# Substitutions in a minibinder against a Bradyrhizobium EamA domain-containing protein

Target, an EamA domain-containing protein from Bradyrhizobium: MNVLQISIAAMPFLLALTSRMGKAIVPCLLTSIFTVLLGAEPHRAVVAWCVGMLIAAVALRERLRAG

Starting binder: LKNFLKKLSIKELIKLEGYISGHPELAEEIEEKYKDMSPEEWAEATVEVAEEMLEDLIKAGASPEEIEMAKHFVIHSKMILEFAKNN

Here is the predicted structure of the unmutated complex.
Amino acid sequence: MNVLQISIAAMPFLLALTSRMGKAIVPCLLTSIFTVLLGAEPHRAVVAWCVGMLIAAVALRERLRAG
Amino acid sequence: LKNFLKKLSIKELIKLEGYISGHPELAEEIEEKYKDMSPEEWAEATVEVAEEMLEDLIKAGASPEEIEMAKHFVIHSKMILEFAKNN
Repeated sequence: MNVLQISIAAMPFLLALTSRMGKAIVPCLLTSIFTVLLGAEPHRAVVAWCVGMLIAAVALRERLRAG
Repeated sequence: LKNFLKKLSIKELIKLEGYISGHPELAEEIEEKYKDMSPEEWAEATVEVAEEMLEDLIKAGASPEEIEMAKHFVIHSKMILEFAKNN
């Protein structure tokens, strides 16, 4: 379980590095930080991670419309 | 600072994510839409959004980097859902 939490927290950093998208990078970093900080409370970690993912998704959709 | 973050409610954490990301209006919309959902329900909704985003990017002819990111979002969201089911 803890290994899985660490893996999930680390993957947004990898995505942020590969995306080169400023708006996508910030939500991914926030998701990873909140997941680690809230790892002792699984319910909060899940919600914080999901919020970060949703913000990243909308930011990418905005970029698709512009581009 | 760390003790302050531990005290924040889920609503306050969502607002904080909005301010830090520069998207406070998106955070408010997300909170309103999902505010009474369980962590499992949040994760299920996130999987659906991630899959839709991947499909949209592929249809739009997005770069390989963007598609790879969307695939990782789908993978991560499914792992989060499994985690939520076990808790």

All structures and binding outcomes here are computed predictions, not laboratory measurements.

## p.Phe73Gly, p.Ile80Val, p.Asn87His

Predicted affinity is about the same as for the starting binder, which remains the baseline. In binder helix 5, Gly73 gives up packing against target Leu15 and Met53, while Val80 still meets target Ile8, Val46 and Trp49. The binder's terminal His87 gains a backbone hydrogen bond with target His43, so gains and losses may cancel.

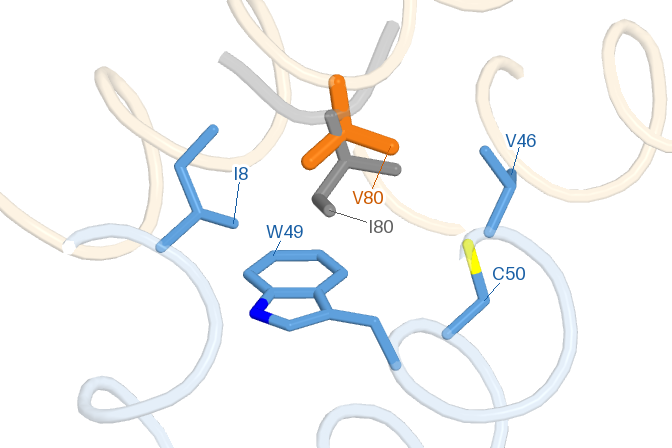
p.Ile80Val, old side chain gray and new orange, with target Ile8, Val46 and Trp49 in blue. In every panel, a dashed line is a polar contact in that particular model; the discussion ignores those that don't recur across predictions.

## p.Leu57Met, p.Ile80Val

This pair leaves predicted affinity essentially unchanged and is not kept. Met57, in binder helix 4, reaches target Leu60 as well as Leu64, but the salt bridge from binder Glu65 to target Arg20 disappears. Valine again preserves isoleucine's partners, suggesting that either branched side chain fits.

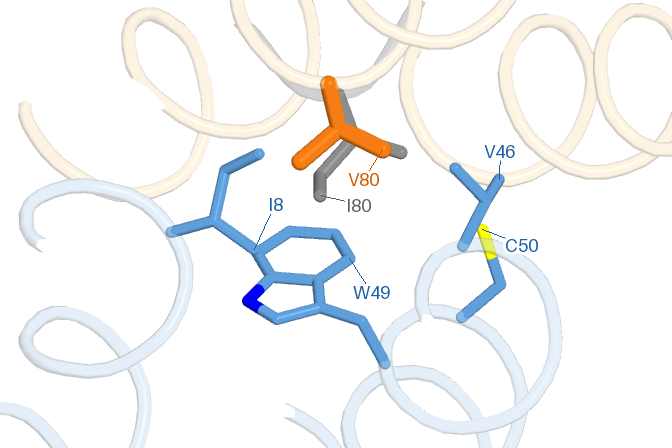
p.Ile80Val beside target Ile8, Val46, Trp49 and Cys50.

## p.His23Phe, p.Val49Tyr, p.Phe83Tyr

Predicted affinity is higher, and this mutant becomes the baseline. In a binder loop, Phe23 keeps histidine's contact with target Ile55 and adds Lys23, Pro27 and Ala59. In helix 4, Tyr49 extends beyond target Leu54 to Ala57 and Val58 and hydrogen-bonds to Arg61. In helix 5, Tyr83 gains a hydrogen bond to target Gln5.

Tyrosine's ring and hydroxyl plausibly suit hydrophobic patches with polar edges, though no substitution can be credited alone.

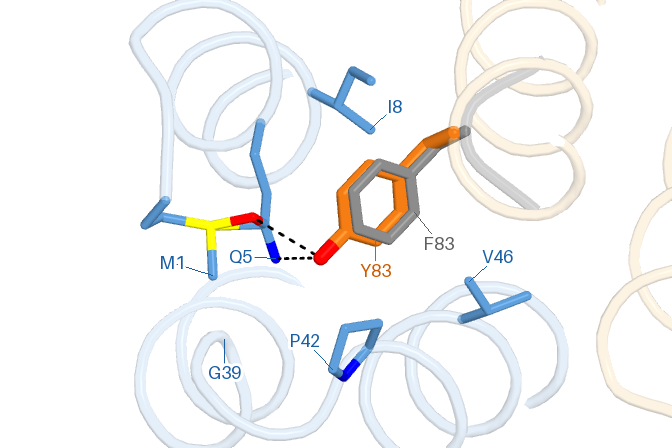
p.Phe83Tyr with target Gln5, Ile8, Pro42 and Val46.

## p.Ala43Val, p.Tyr49Met

The mutant has lower predicted affinity and is dropped. In binder helix 4, Val43 settles against target Cys50, but Met49 retains only target Leu54 and Ala57. Losing tyrosine's contact with target Val58 and its hydrogen bond to Arg61 probably outweighs the added packing.

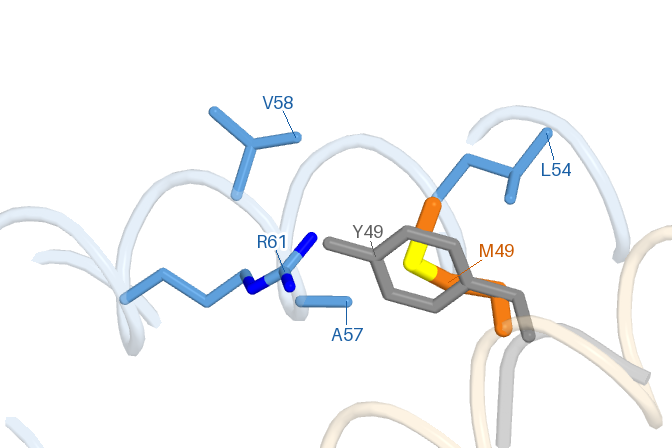
p.Tyr49Met with target Leu54, Ala57, Val58 and Arg61.

## p.Glu17Thr, p.Ile20Ser, p.Leu26Ile

Predicted affinity hardly moves, so the baseline stands. In binder helix 2, Thr17 trades target Phe34 and Ala48 for Ile55, and Ser20 still touches target Leu30. In helix 3, Ile26 adds target Ala59, perhaps helping to offset the shorter side chains.

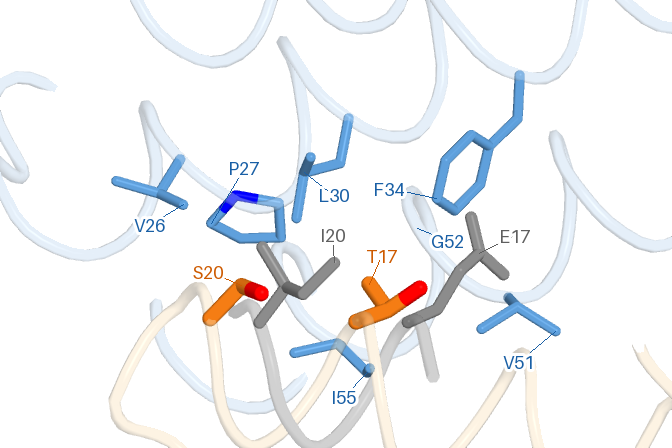
p.Glu17Thr and p.Ile20Ser near target Leu30, Phe34, Val51 and Ile55.

## p.Leu13His, p.Phe73Pro

Together these give lower predicted affinity, and neither is kept. His13, in binder helix 2, exchanges target Leu38 for Ala48, placing a polar ring on a nonpolar surface. Binder Pro73 only grazes the target, where phenylalanine lies against Trp49, Met53 and Ala57. Either change could be responsible.

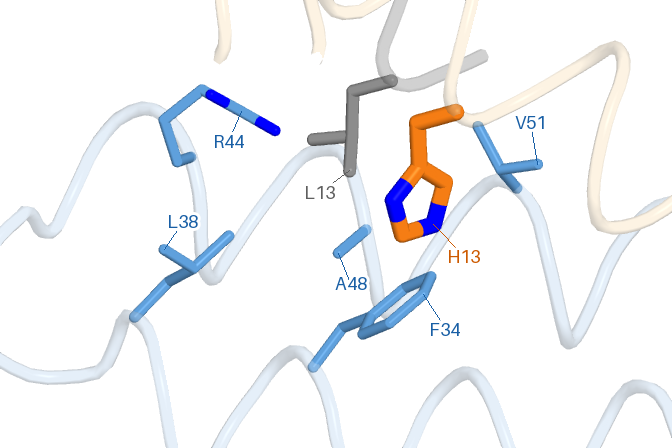
p.Leu13His with target Phe34, Leu38 and Ala48.

## p.Thr46Gln, p.His76Glu, p.Ala84Leu

Predicted affinity is lower, and the baseline is retained. The mutant cannot be placed reliably on the target, so its contacts are unknown. In the baseline, binder Thr46 meets target Cys50 and Leu54, binder His76 meets target Met11 and Trp49, and binder Ala84 meets target Val46. These largely nonpolar sites may resist added charge or bulk.

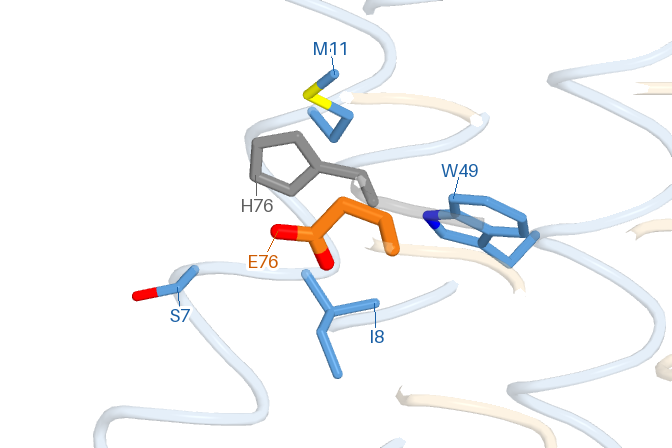
p.His76Glu with target Ser7, Ile8, Met11 and Trp49.

## p.Leu57Phe, p.His76Pro, p.Ile80Val

Higher predicted affinity makes this mutant the new baseline. Phe57, in binder helix 4, spans target Leu60 and Leu64, where leucine reaches only the latter. In helix 5, Pro76 keeps target Met11 and Trp49, and Val80 also keeps its partners. A salt bridge forms between binder Glu52 and target Arg61.

Proline often disrupts helices, but its nonpolar ring may suit this spot. Since p.Ile80Val also appears in neutral mutants, the other substitutions seem likelier contributors.

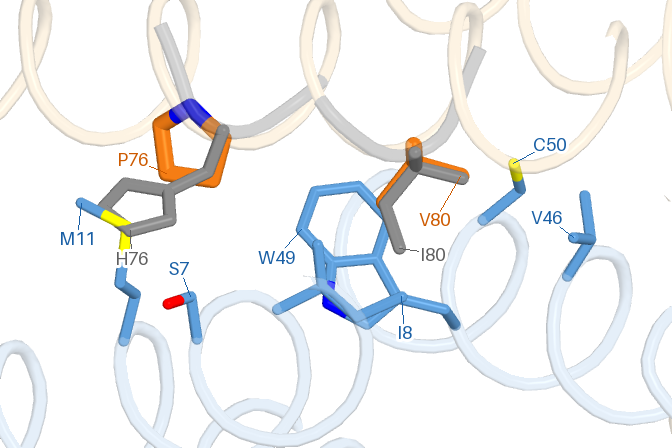
p.Ile80Val and p.His76Pro beside target Ile8, Met11, Val46 and Trp49.

## p.Lys6Met, p.Pro39Gly

Predicted affinity is higher, and both substitutions carry forward. In binder helix 1, lysine touches only target Glu41, whereas Met6 adds target Leu38, Ala40 and a backbone hydrogen bond with Arg44. An uncharged chain may lie more easily along this target loop. In helix 4, Gly39 replaces proline's packing against target His43 and Val46 with a backbone hydrogen bond to His43.

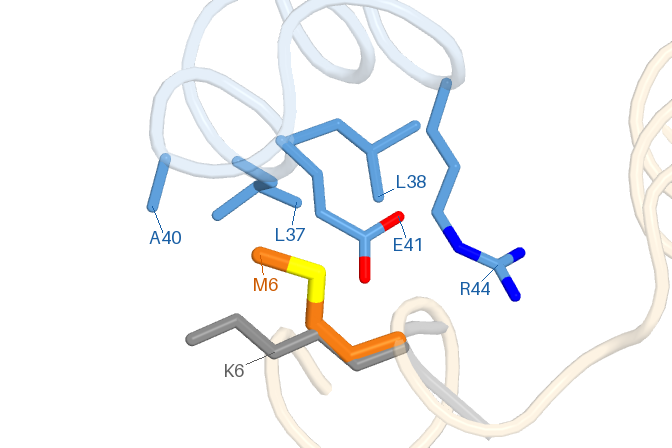
p.Lys6Met with target Leu38, Ala40, Glu41 and Arg44.

## p.Met6Lys, p.Glu17Ala, p.Gly39Pro

This mutant's predicted affinity is far lower, and it is discarded. The reversions remove the backbone hydrogen bonds just gained. Binder Ala17 also loses glutamate's close packing against target Leu30, Phe34, Ala48 and Val51, and its hydrogen bond to the Gly52 backbone. The drop exceeds the preceding gain, suggesting that binder Glu17 matters in its own right.

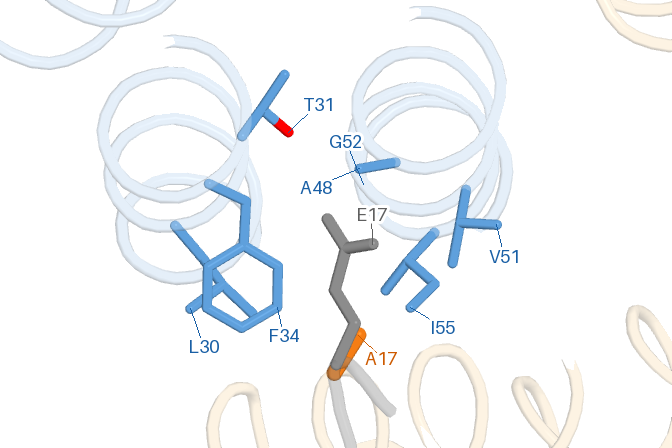
p.Glu17Ala with target Leu30, Phe34, Val51 and Gly52.

## p.Glu17Leu, p.Ser21Thr, p.Thr46Val

Predicted affinity is much lower, leaving the baseline in place. Binder Thr21 still meets target Pro27, and binder Val46 still meets target Cys50 and Leu54. The clearest change is at binder Leu17, which loses target Leu30 and has no polar group to bond with Gly52. Hydrophobic packing alone seems insufficient there.

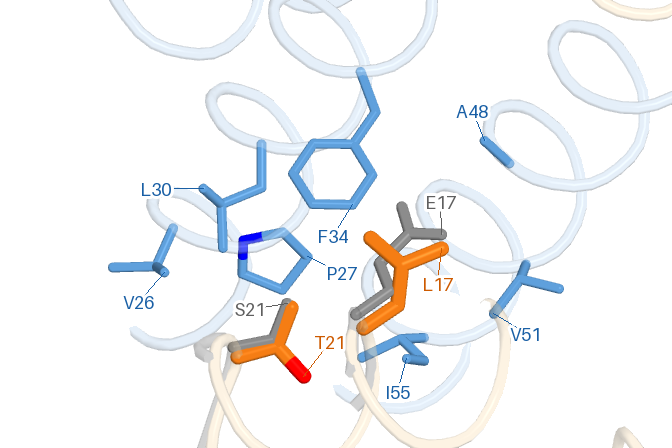
p.Glu17Leu and p.Ser21Thr near target Pro27, Leu30, Phe34 and Val51.

## p.Ser9Ala, p.Gly18Ile

The pair yields far lower predicted affinity and is set aside. In a binder loop, Ala9 loses serine's marginal contact with target Arg44. In helix 2, Ile18 gains packing against target Val51 and Ile55, yet the binder's N-terminal segment loses contacts with target Phe34 and Leu37. Bulk in place of glycine may shift how the binder sits.

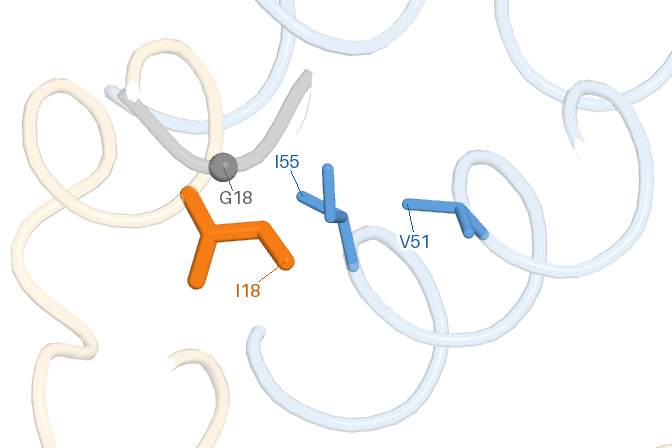
p.Gly18Ile with target Val51 and Ile55.

## p.Leu1Glu, p.Leu5Tyr, p.Gly39Trp

Predicted affinity is far lower, and nothing carries forward. No dependable bound structure emerges. In the baseline, binder Leu1 and Leu5 cover target Leu37, and binder Gly39 bonds to target His43. Charge or large rings could disturb these close approaches, but that remains conjecture.

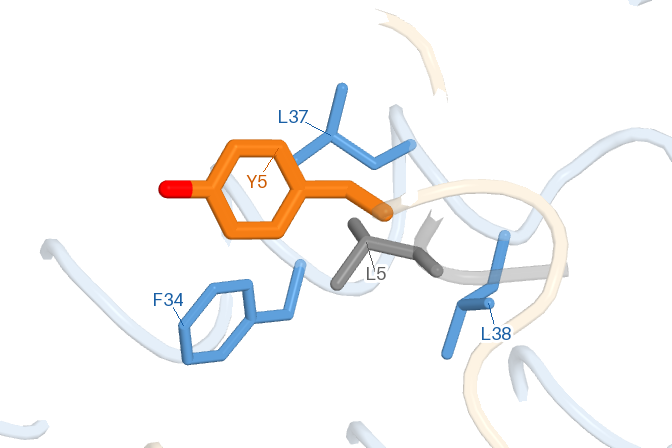
p.Leu5Tyr with target Phe34, Leu37 and Leu38.

## p.Leu5Met, p.Leu16Met, p.Val80His

With much lower predicted affinity, this mutant is dropped. Both methionines still touch target Phe34, although binder Met5 loses target Leu37. Binder His80 keeps valine's partners, target Ile8, Val46 and Trp49, but its polar ring may suit that hydrophobic patch poorly. Nearby, binder Met79 and Tyr83 lose target Ile8 and Pro42, respectively.

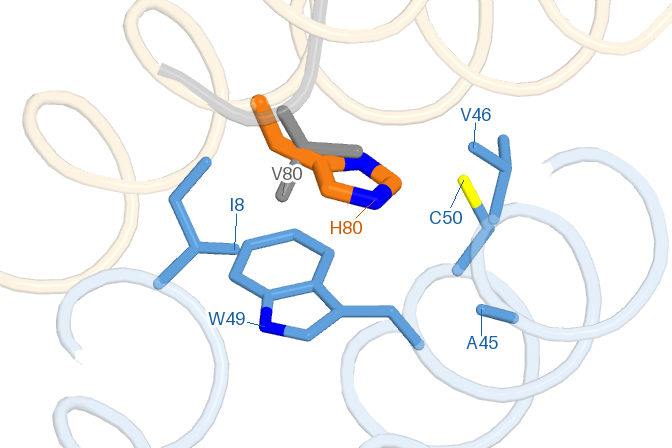
p.Val80His with target Ile8, Val46 and Trp49.

## p.Ala27Leu, p.Ala84Tyr

Predicted affinity comes out far lower, so both alanines stay. Leu27, in binder helix 3, finds no stable target contact, and Tyr84, in helix 5, reaches only target Val46, as alanine does. Binder Met79 loses target Ile8 and Met11. Crowding is possible, but the contacts do not clearly explain so large a drop.

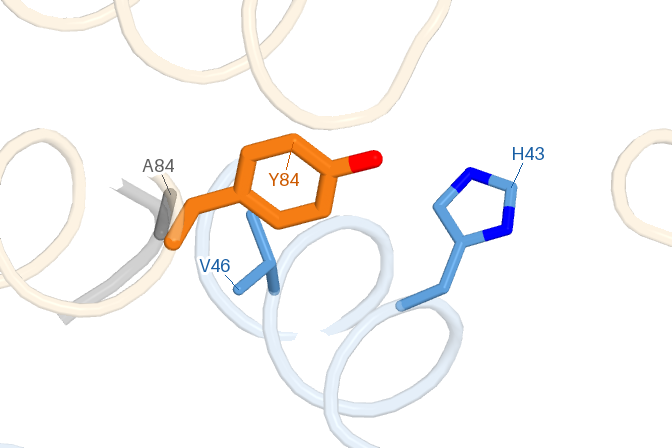
p.Ala84Tyr with target His43 and Val46.

## p.Leu16Ser, p.Ile30Lys, p.Tyr83Ile

These substitutions give much lower predicted affinity and are not kept. The modelled placement is too uncertain to read. In the baseline, binder Leu16 and Ile30 cover target Phe34 and Leu54, which polar replacements would probably shield less well. Binder Ile83 also lacks the hydroxyl that can bond with target Gln5.

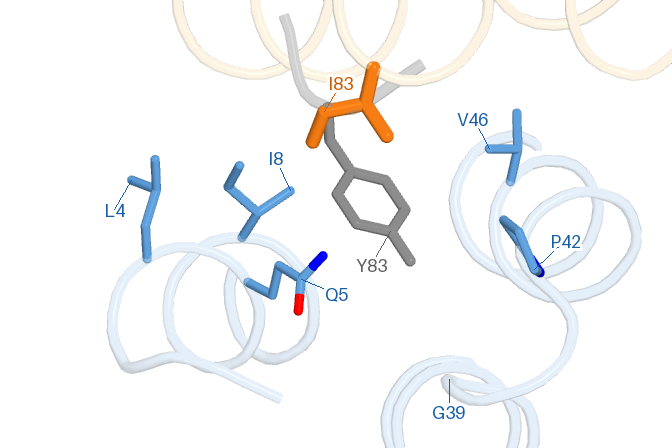
p.Tyr83Ile with target Leu4, Gln5, Ile8 and Pro42.

## p.Met37Tyr, p.Phe73Ile

Predicted affinity is higher, and the pair joins the baseline. Tyr37, in a binder loop, only brushes target His43, as methionine does. In helix 5, Ile73 keeps target Leu15 and Met53 but gives up Met21, Ala56, Ala57 and Leu60. Binder Tyr34 gains target Leu54, but otherwise the contacts leave the improvement unexplained.

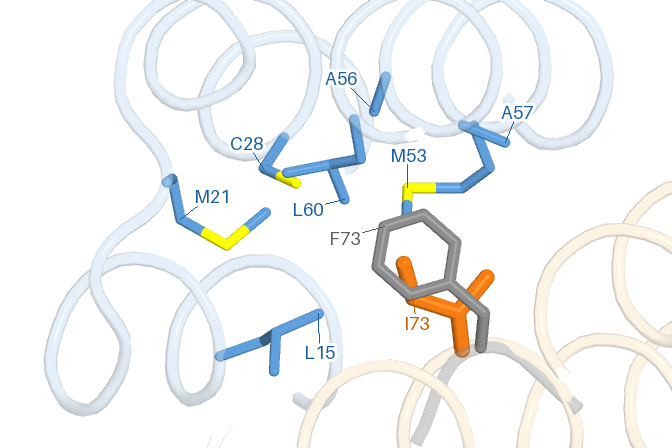
p.Phe73Ile with target Leu15, Met21, Met53 and Leu60.

## p.Glu17Gln, p.Met69Tyr

The mutant shows far lower predicted affinity and is discarded. Binder Gln17 preserves glutamate's packing, but its hydrogen bond moves from the backbone of target Gly52 to that of Ala48. In helix 5, Tyr69 trades target Met21 for Leu15 and bonds to the backbone of target Thr18 and Ser19. The lost Gly52 bond is a plausible cause, though tyrosine's bulk may contribute.

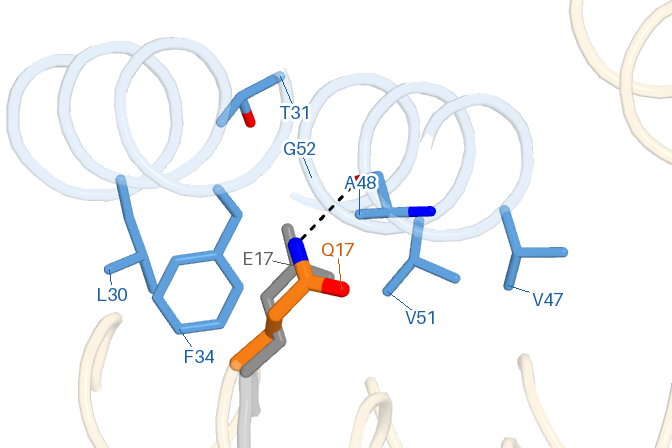
p.Glu17Gln with target Phe34, Ala48, Val51 and Gly52.

## The retained substitutions

The best design carries p.Lys6Met, p.His23Phe, p.Met37Tyr, p.Pro39Gly, p.Val49Tyr, p.Leu57Phe, p.Phe73Ile, p.His76Pro, p.Ile80Val and p.Phe83Tyr. Its predicted affinity is far higher than the starting binder's, and its interface is modelled with confidence.

Final binder: LKNFLMKLSIKELIKLEGYISGFPELAEEIEEKYKDYSGEEWAEATVEYAEEMLEDFIKAGASPEEIEMAKHIVIPSKMVLEYAKNN

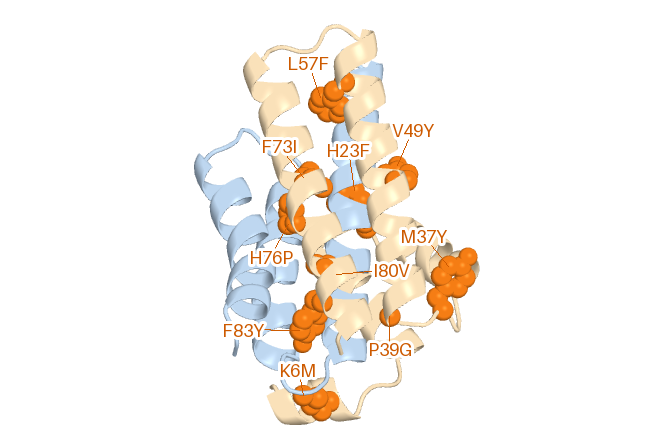
The final complex, target pale blue and binder pale orange, with side chains that differ from the start as orange spheres.

The predictions favor broad hydrophobic coverage of the target's helices, although substitutions made in groups leave individual preferences as inferences. Binder Leu5, Leu13 and Leu16 gather around target Phe34, while binder Met6 lies along target Leu38 to Glu41. Phenylalanines at binder positions 23 and 57 cover the patches around target Ile55 and Leu64. Compact nonpolar residues suit binder positions 73, 76 and 80, facing target Met11, Leu15, Trp49 and Met53.

They also favor specific hydrogen bonds: tyrosines at binder positions 49 and 83 to target Arg61 and Gln5, and glutamate at binder position 17 to the target Gly52 backbone. A threonine mutant at that position is tolerated when the baseline lacks the bond, but every replacement that removes it comes with far lower predicted affinity.

The predictions argue against polar residues at binder positions 13, 16, 30 and 80, and against bulky replacements for binder Gly18, Ala27, Gly39 and Ala84.